# Designing a minibinder for a Chloroflexota heme-binding protein

The target is a heme-binding protein from Chloroflexota.

Target sequence: MEEIMSISLEQAQTAIAASIKKSNELGVKVAIAVLDDRAQIVAIARMDDANFQFLPEAAQGKAMATVLWNGATSGALTERSSMPIFAAVNQMYGGKVIYQQGAVPIMQSGKLVGAIGAGGAASQVDEDIAQAGADAISN

Starting binder sequence: SEEIVELLSELVREFLGSDDKESRDEFHEAFRKFVKKALKADDEEEFEKAMKEFLEELLELRRRRNQ

All structures and binding effects here are computed estimates that only experiments could confirm.

## Step 1: Leu8Ile

Leu8, in the binder's first helix, packs against the target's Met92. Changing it to isoleucine is predicted to diminish binding sharply. No reliable bound structure emerges. Isoleucine is equally hydrophobic but branches closer to the backbone, so shape probably matters here.

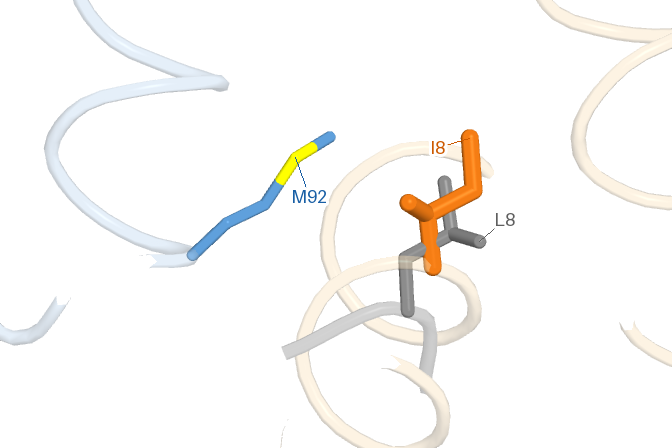
Leu8Ile near Met92, with the old side chain in gray, the new one in orange and target residues in blue. In every panel, a dashed line is a polar contact in that particular model; the text counts only contacts that most of the models share.

## Step 2: Arg13Leu

Arg13, also in helix 1, only grazes the target's Gln91 and Met92. With leucine here, the design is predicted to bind much worse. Its placement becomes uncertain, which such faint original contacts do not explain.

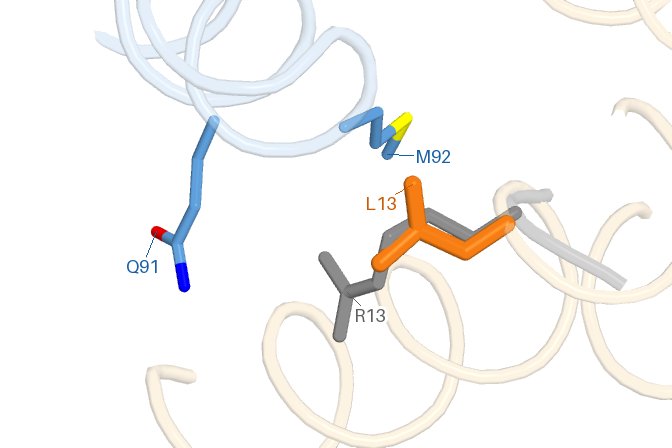
Arg13Leu near the target's Gln91 and Met92.

## Step 3: Val35Glu

Val35, in binder helix 2, rests against the target's Trp69. Glutamate is predicted to diminish binding greatly. The complex cannot be modelled confidently, plausibly because a longer, charged side chain suits this nonpolar contact poorly.

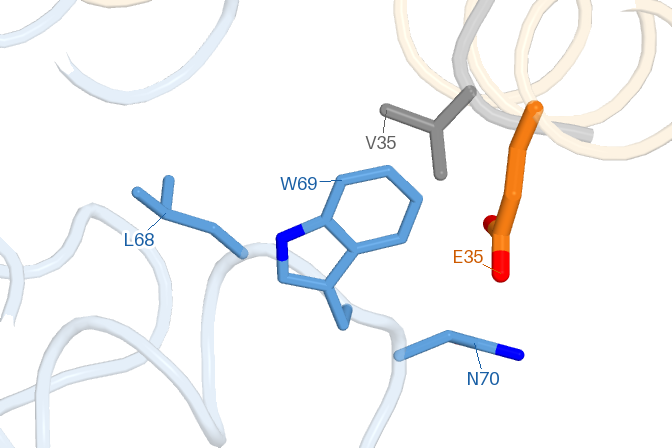
Val35Glu near the target's Leu68, Trp69 and Asn70.

## Step 4: Val12Ile

Val12 is another helix 1 residue lying against the target's Met92. The isoleucine variant is predicted to bind worse. It has no dependable docked arrangement, suggesting little room for even one extra carbon.

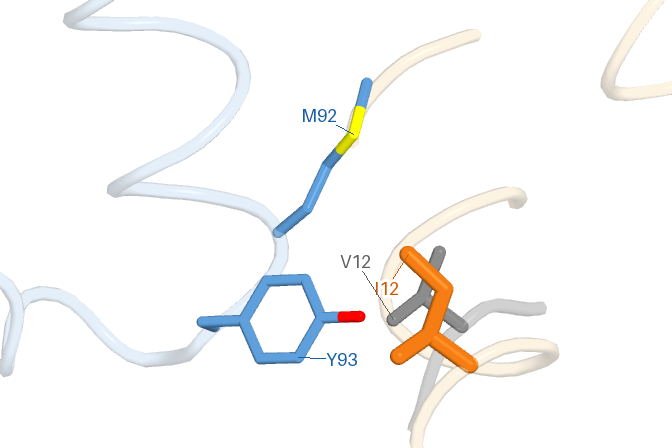
Val12Ile near the target's Met92 and Tyr93.

## Step 5: Leu16Phe

Further along helix 1, Leu16 touches the target's Tyr93. Phenylalanine in its place is predicted to bind far worse. The binding geometry is left unresolved. Aromatic rings can pair well, but this site may need leucine's particular size and shape.

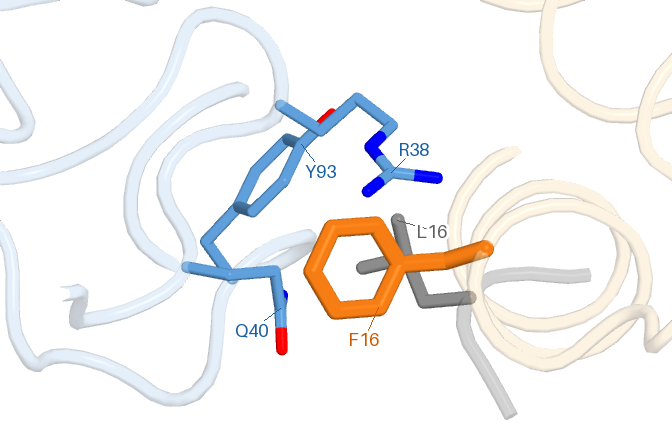
Leu16Phe near the target's Arg38, Gln40 and Tyr93.

## Step 6: Ser9Thr

Ser9, in helix 1, brushes the target's Gln91 and Met92. Threonine is predicted to boost binding. It packs against both residues, and the binder's Phe34 gains contact with the target's Val89. The added methyl group probably fills a small gap while the hydroxyl is retained. Ser9Thr enters the parent sequence, the best design so far and the basis for further changes.

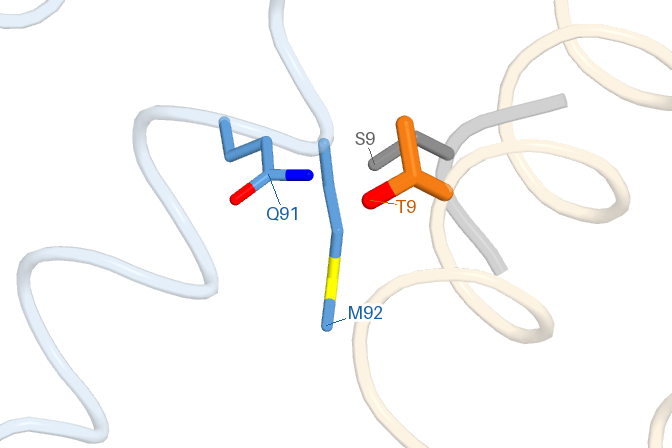
Ser9Thr beside the target's Gln91 and Met92.

## Step 7: His28Gln

His28, in helix 2, lies against Arg38 in a target loop. Swapping it for glutamine is predicted to diminish binding severely. Gln28 only skims the target's Asp37 and Arg38, and the binder's Phe34 loses the target's Val89. Histidine's compact polar ring may offer arginine a surface that a flexible amide cannot.

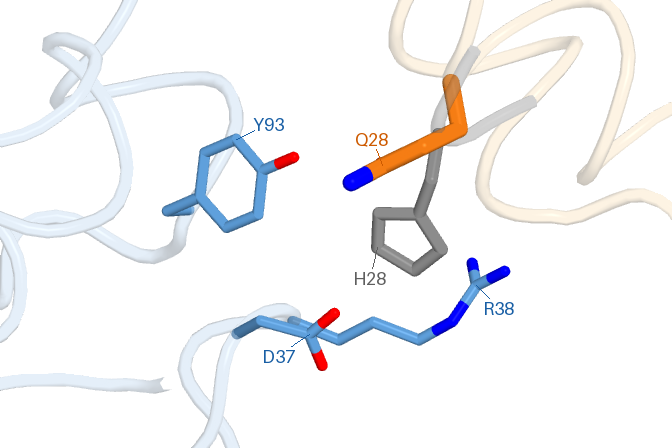
His28Gln near the target's Asp37, Arg38 and Tyr93.

## Step 8: Leu8Gln

This change puts a polar side chain where Leu8 meets the target's Met92. The design is predicted to bind much worse, and it has no trustworthy bound structure. Together with the isoleucine result, this suggests a need for both leucine's shape and its hydrophobicity.

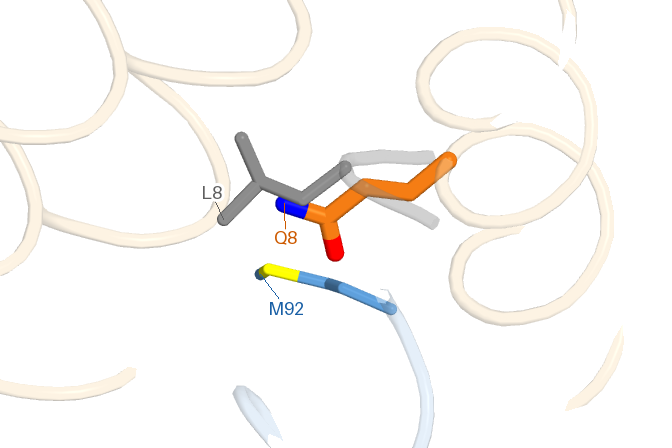
Leu8Gln near the target's Met92.

## Step 9: Gly17Ala

Gly17, in helix 1, makes no lasting contact with the target. Alanine is predicted to diminish binding. It makes no lasting contact either, so the interface offers no explanation. Glycine may permit a backbone shape that the binder needs.

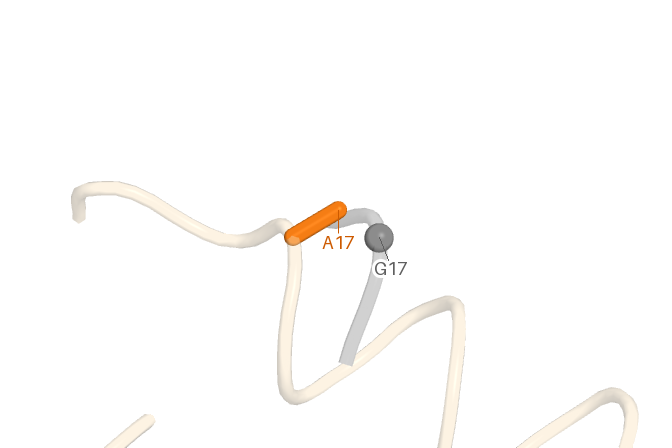
Gly17Ala, with no target residue close enough to be drawn.

## Step 10: Leu16Val

Here the leucine against the target's Tyr93 is shortened to valine. A much worse binder is predicted. Val16 has no consistent target contact, and the binder's Phe34 separates from the target's Val89. Valine appears too short for a site where phenylalanine may be too bulky.

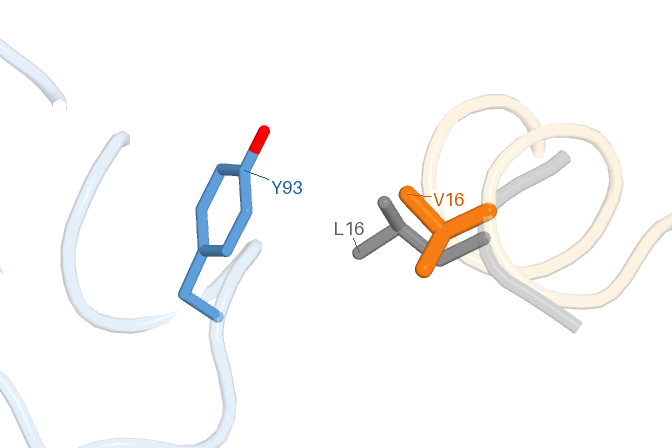
Leu16Val near the target's Tyr93.

## Step 11: Phe54Trp

Phe54, in binder helix 3, makes only glancing contact with the target's Met92. Enlarging it to tryptophan is predicted to diminish binding greatly. Trp54 does pack against Met92, but the binder's Leu8 loses that same partner and its Phe34 loses the target's Val89. The larger ring probably crowds out existing contacts.

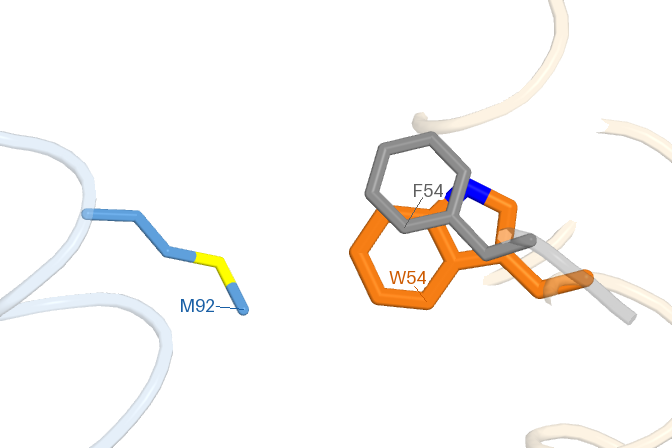
Phe54Trp beside the target's Met92.

## Step 12: Arg24Phe

Arg24, in helix 2, lightly touches the target's Arg38, which carries the same charge. The phenylalanine variant is predicted to bind far worse. Phe24 settles against Arg38, but the binder's His28 loses its contact there, and its Phe34 leaves the target's Val89. The new ring may displace a more useful partner for the arginine.

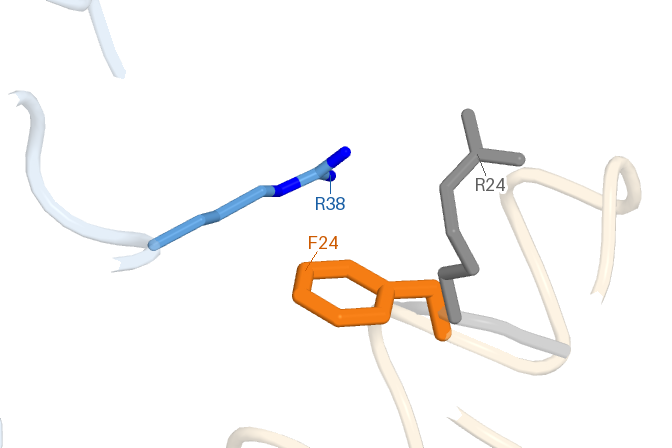
Arg24Phe beside the target's Arg38.

## Step 13: Leu16Phe with Thr9 present

Leu16, which contacts the target's Tyr93, again becomes phenylalanine, now in the parent sequence carrying Thr9. The change is predicted to diminish binding sharply. As before, no convincing complex forms, consistent with a poor fit for the ring in either background.

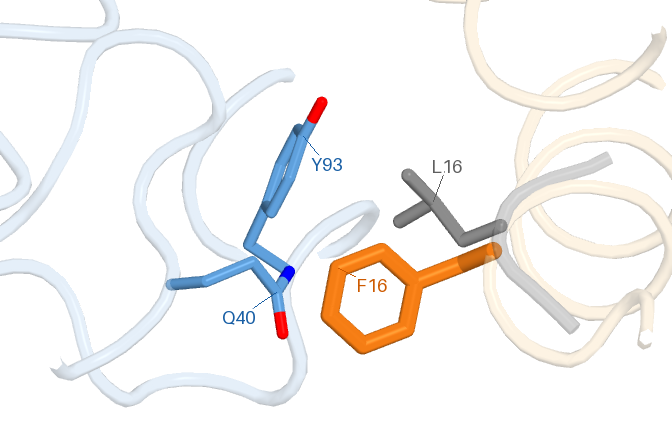
Leu16Phe near the target's Gln40 and Tyr93.

## Step 14: Glu6Asn

Glu6, early in helix 1, has no persistent target contact. With asparagine, the design is predicted to bind better. Asn6 hydrogen-bonds to the target's Gln91, and the binder's Thr9 now does too. A short, neutral amide can both donate and accept hydrogen bonds, which likely suits the glutamine. Glu6Asn joins Ser9Thr in the parent sequence.

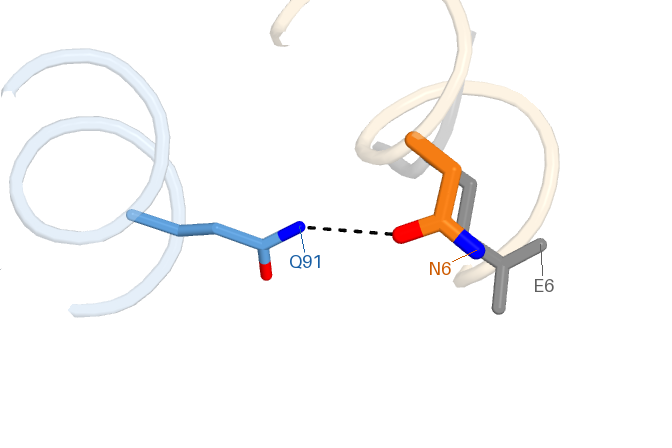
Glu6Asn beside the target's Gln91.

## Step 15: Leu8Ile with Asn6 and Thr9 present

Leu8, still against the target's Met92, becomes isoleucine in the updated parent sequence. This design is predicted to bind much worse. Ile8 keeps the Met92 contact, but the binder's Asn6 and Thr9 lose their hydrogen bonds to the target's Gln91, and its Phe34 loses the target's Val89. Leucine's shape may help hold helix 1 in position.

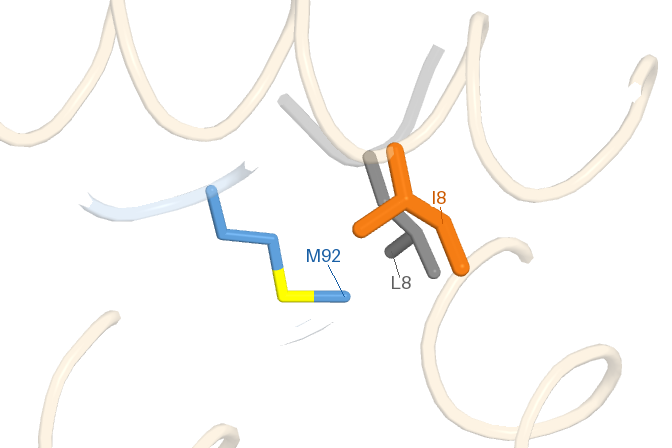
Leu8Ile beside the target's Met92.

## Step 16: Lys36Leu

Lys36, in helix 2, just reaches Asn70 in a target loop. Leucine is predicted to leave binding about the same. Leu36 packs against Asn70, while the binder's Arg32 loses a hydrogen bond to the backbone of the target's Asp37. Gain and loss may cancel, and the parent sequence keeps lysine.

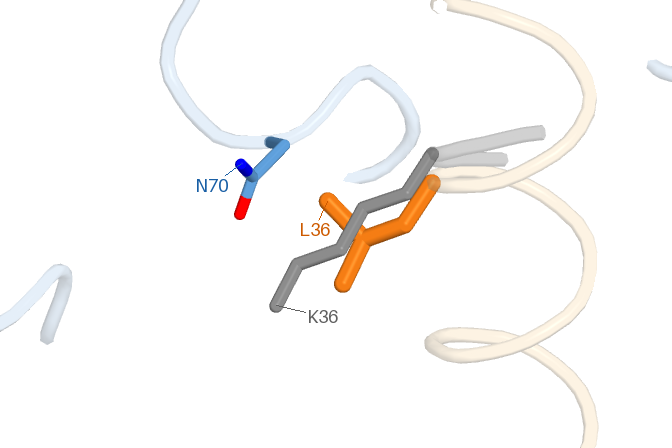
Lys36Leu beside the target's Asn70.

## Step 17: His28Phe

This change replaces the histidine against the target's Arg38 with a nonpolar ring. It is predicted to diminish binding severely. Phe28 still meets Arg38, but the binder's Thr9 loses its hydrogen bond to the target's Gln91, while its Phe34 and Met51 part from the target's Val89 and Ile85, respectively. Given the glutamine result, the site probably needs a ring that is also small and polar.

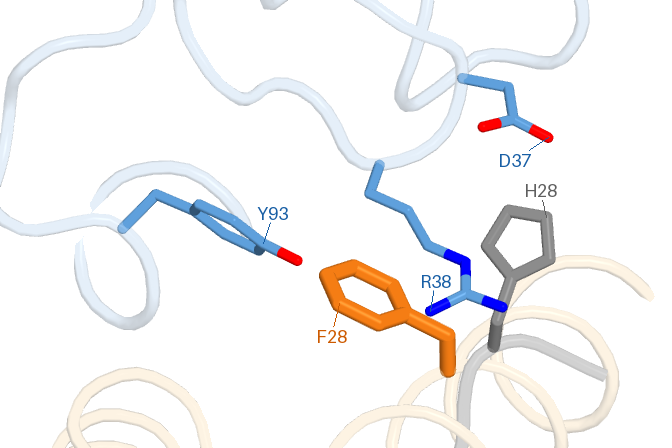
His28Phe near the target's Asp37, Arg38 and Tyr93.

## Step 18: Phe47His

Phe47, in helix 3, packs against the target's Met83 and Ile85. Histidine is predicted to boost binding greatly. His47 retains both contacts, and new ones appear elsewhere. The binder's Arg32 forms a salt bridge with the target's Asp37, its Lys36 packs against the target's Asn70, and its Ala41 backbone hydrogen-bonds to the target's Arg80. The smaller, more polar ring may let the binder seat more closely. Phe47His is added to the parent sequence.

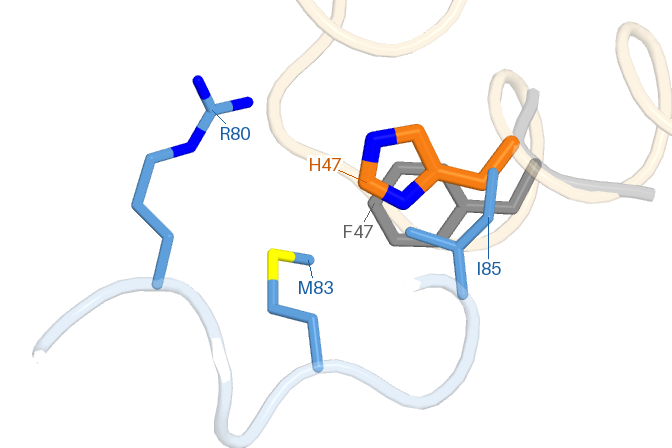
Phe47His near the target's Arg80, Met83 and Ile85.

## Step 19: Val35Tyr

Val35, the helix 2 contact with the target's Trp69, now becomes tyrosine. The variant is predicted to bind far worse. Its position on the target is uncertain. Tyrosine and glutamate are both larger and more polar than valine, so this site likely favors a small hydrophobic group.

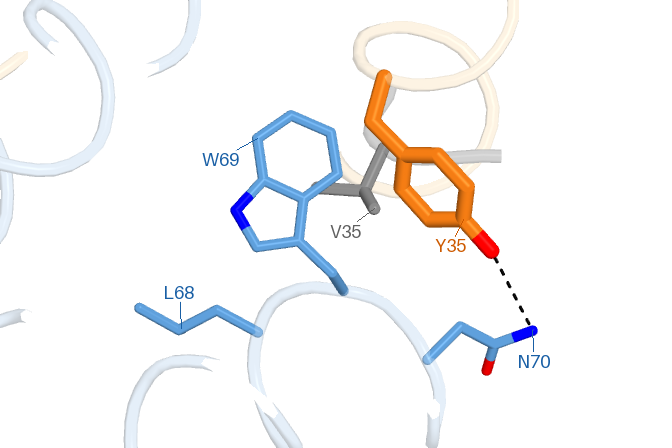
Val35Tyr near the target's Leu68, Trp69 and Asn70.

## The final design

The best design comes from step 18 and carries Glu6Asn, Ser9Thr and Phe47His. It has a confidently modelled interface and is predicted to bind much better than the starting binder.

Final binder sequence: SEEIVNLLTELVREFLGSDDKESRDEFHEAFRKFVKKALKADDEEEHEKAMKEFLEELLELRRRRNQ

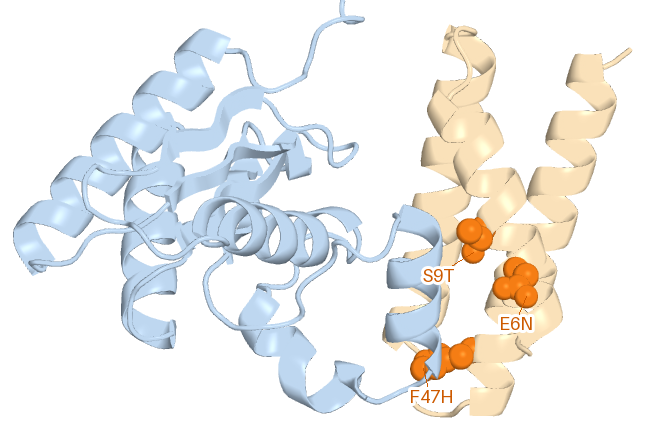
The final complex, with the target in pale blue, the binder in pale orange and side chains that differ from the start as orange spheres.

## What the target wants from a binder

The predictions favor closely fitted hydrophobic side chains at the center: binder Leu8 and Val12 against the target's Met92, Leu16 against its Tyr93, and Val35 against its Trp69. The binder's Phe31 covers the target's Leu68, Val89 and Tyr93, and its Phe34 meets the target's Ile85 and Val89, though neither phenylalanine was varied.

Around this center, the predictions favor compact polar groups. Binder Asn6 and Thr9 hydrogen-bond to the target's Gln91, His28 lies against its Arg38, and His47 against its Met83 and Ile85. Modelled salt bridges, not tested individually, link binder Asp25, Arg32 and Asp42 to the target's Arg38, Asp37 and Arg80, respectively.

The predictions argue against resizing or reshaping the central aliphatic residues, making them polar, or adding large rings at binder positions 24, 28 and 54, where contacts are lost elsewhere. They also favor keeping the binder's Arg13 and Gly17, although both have little or no contact with the target.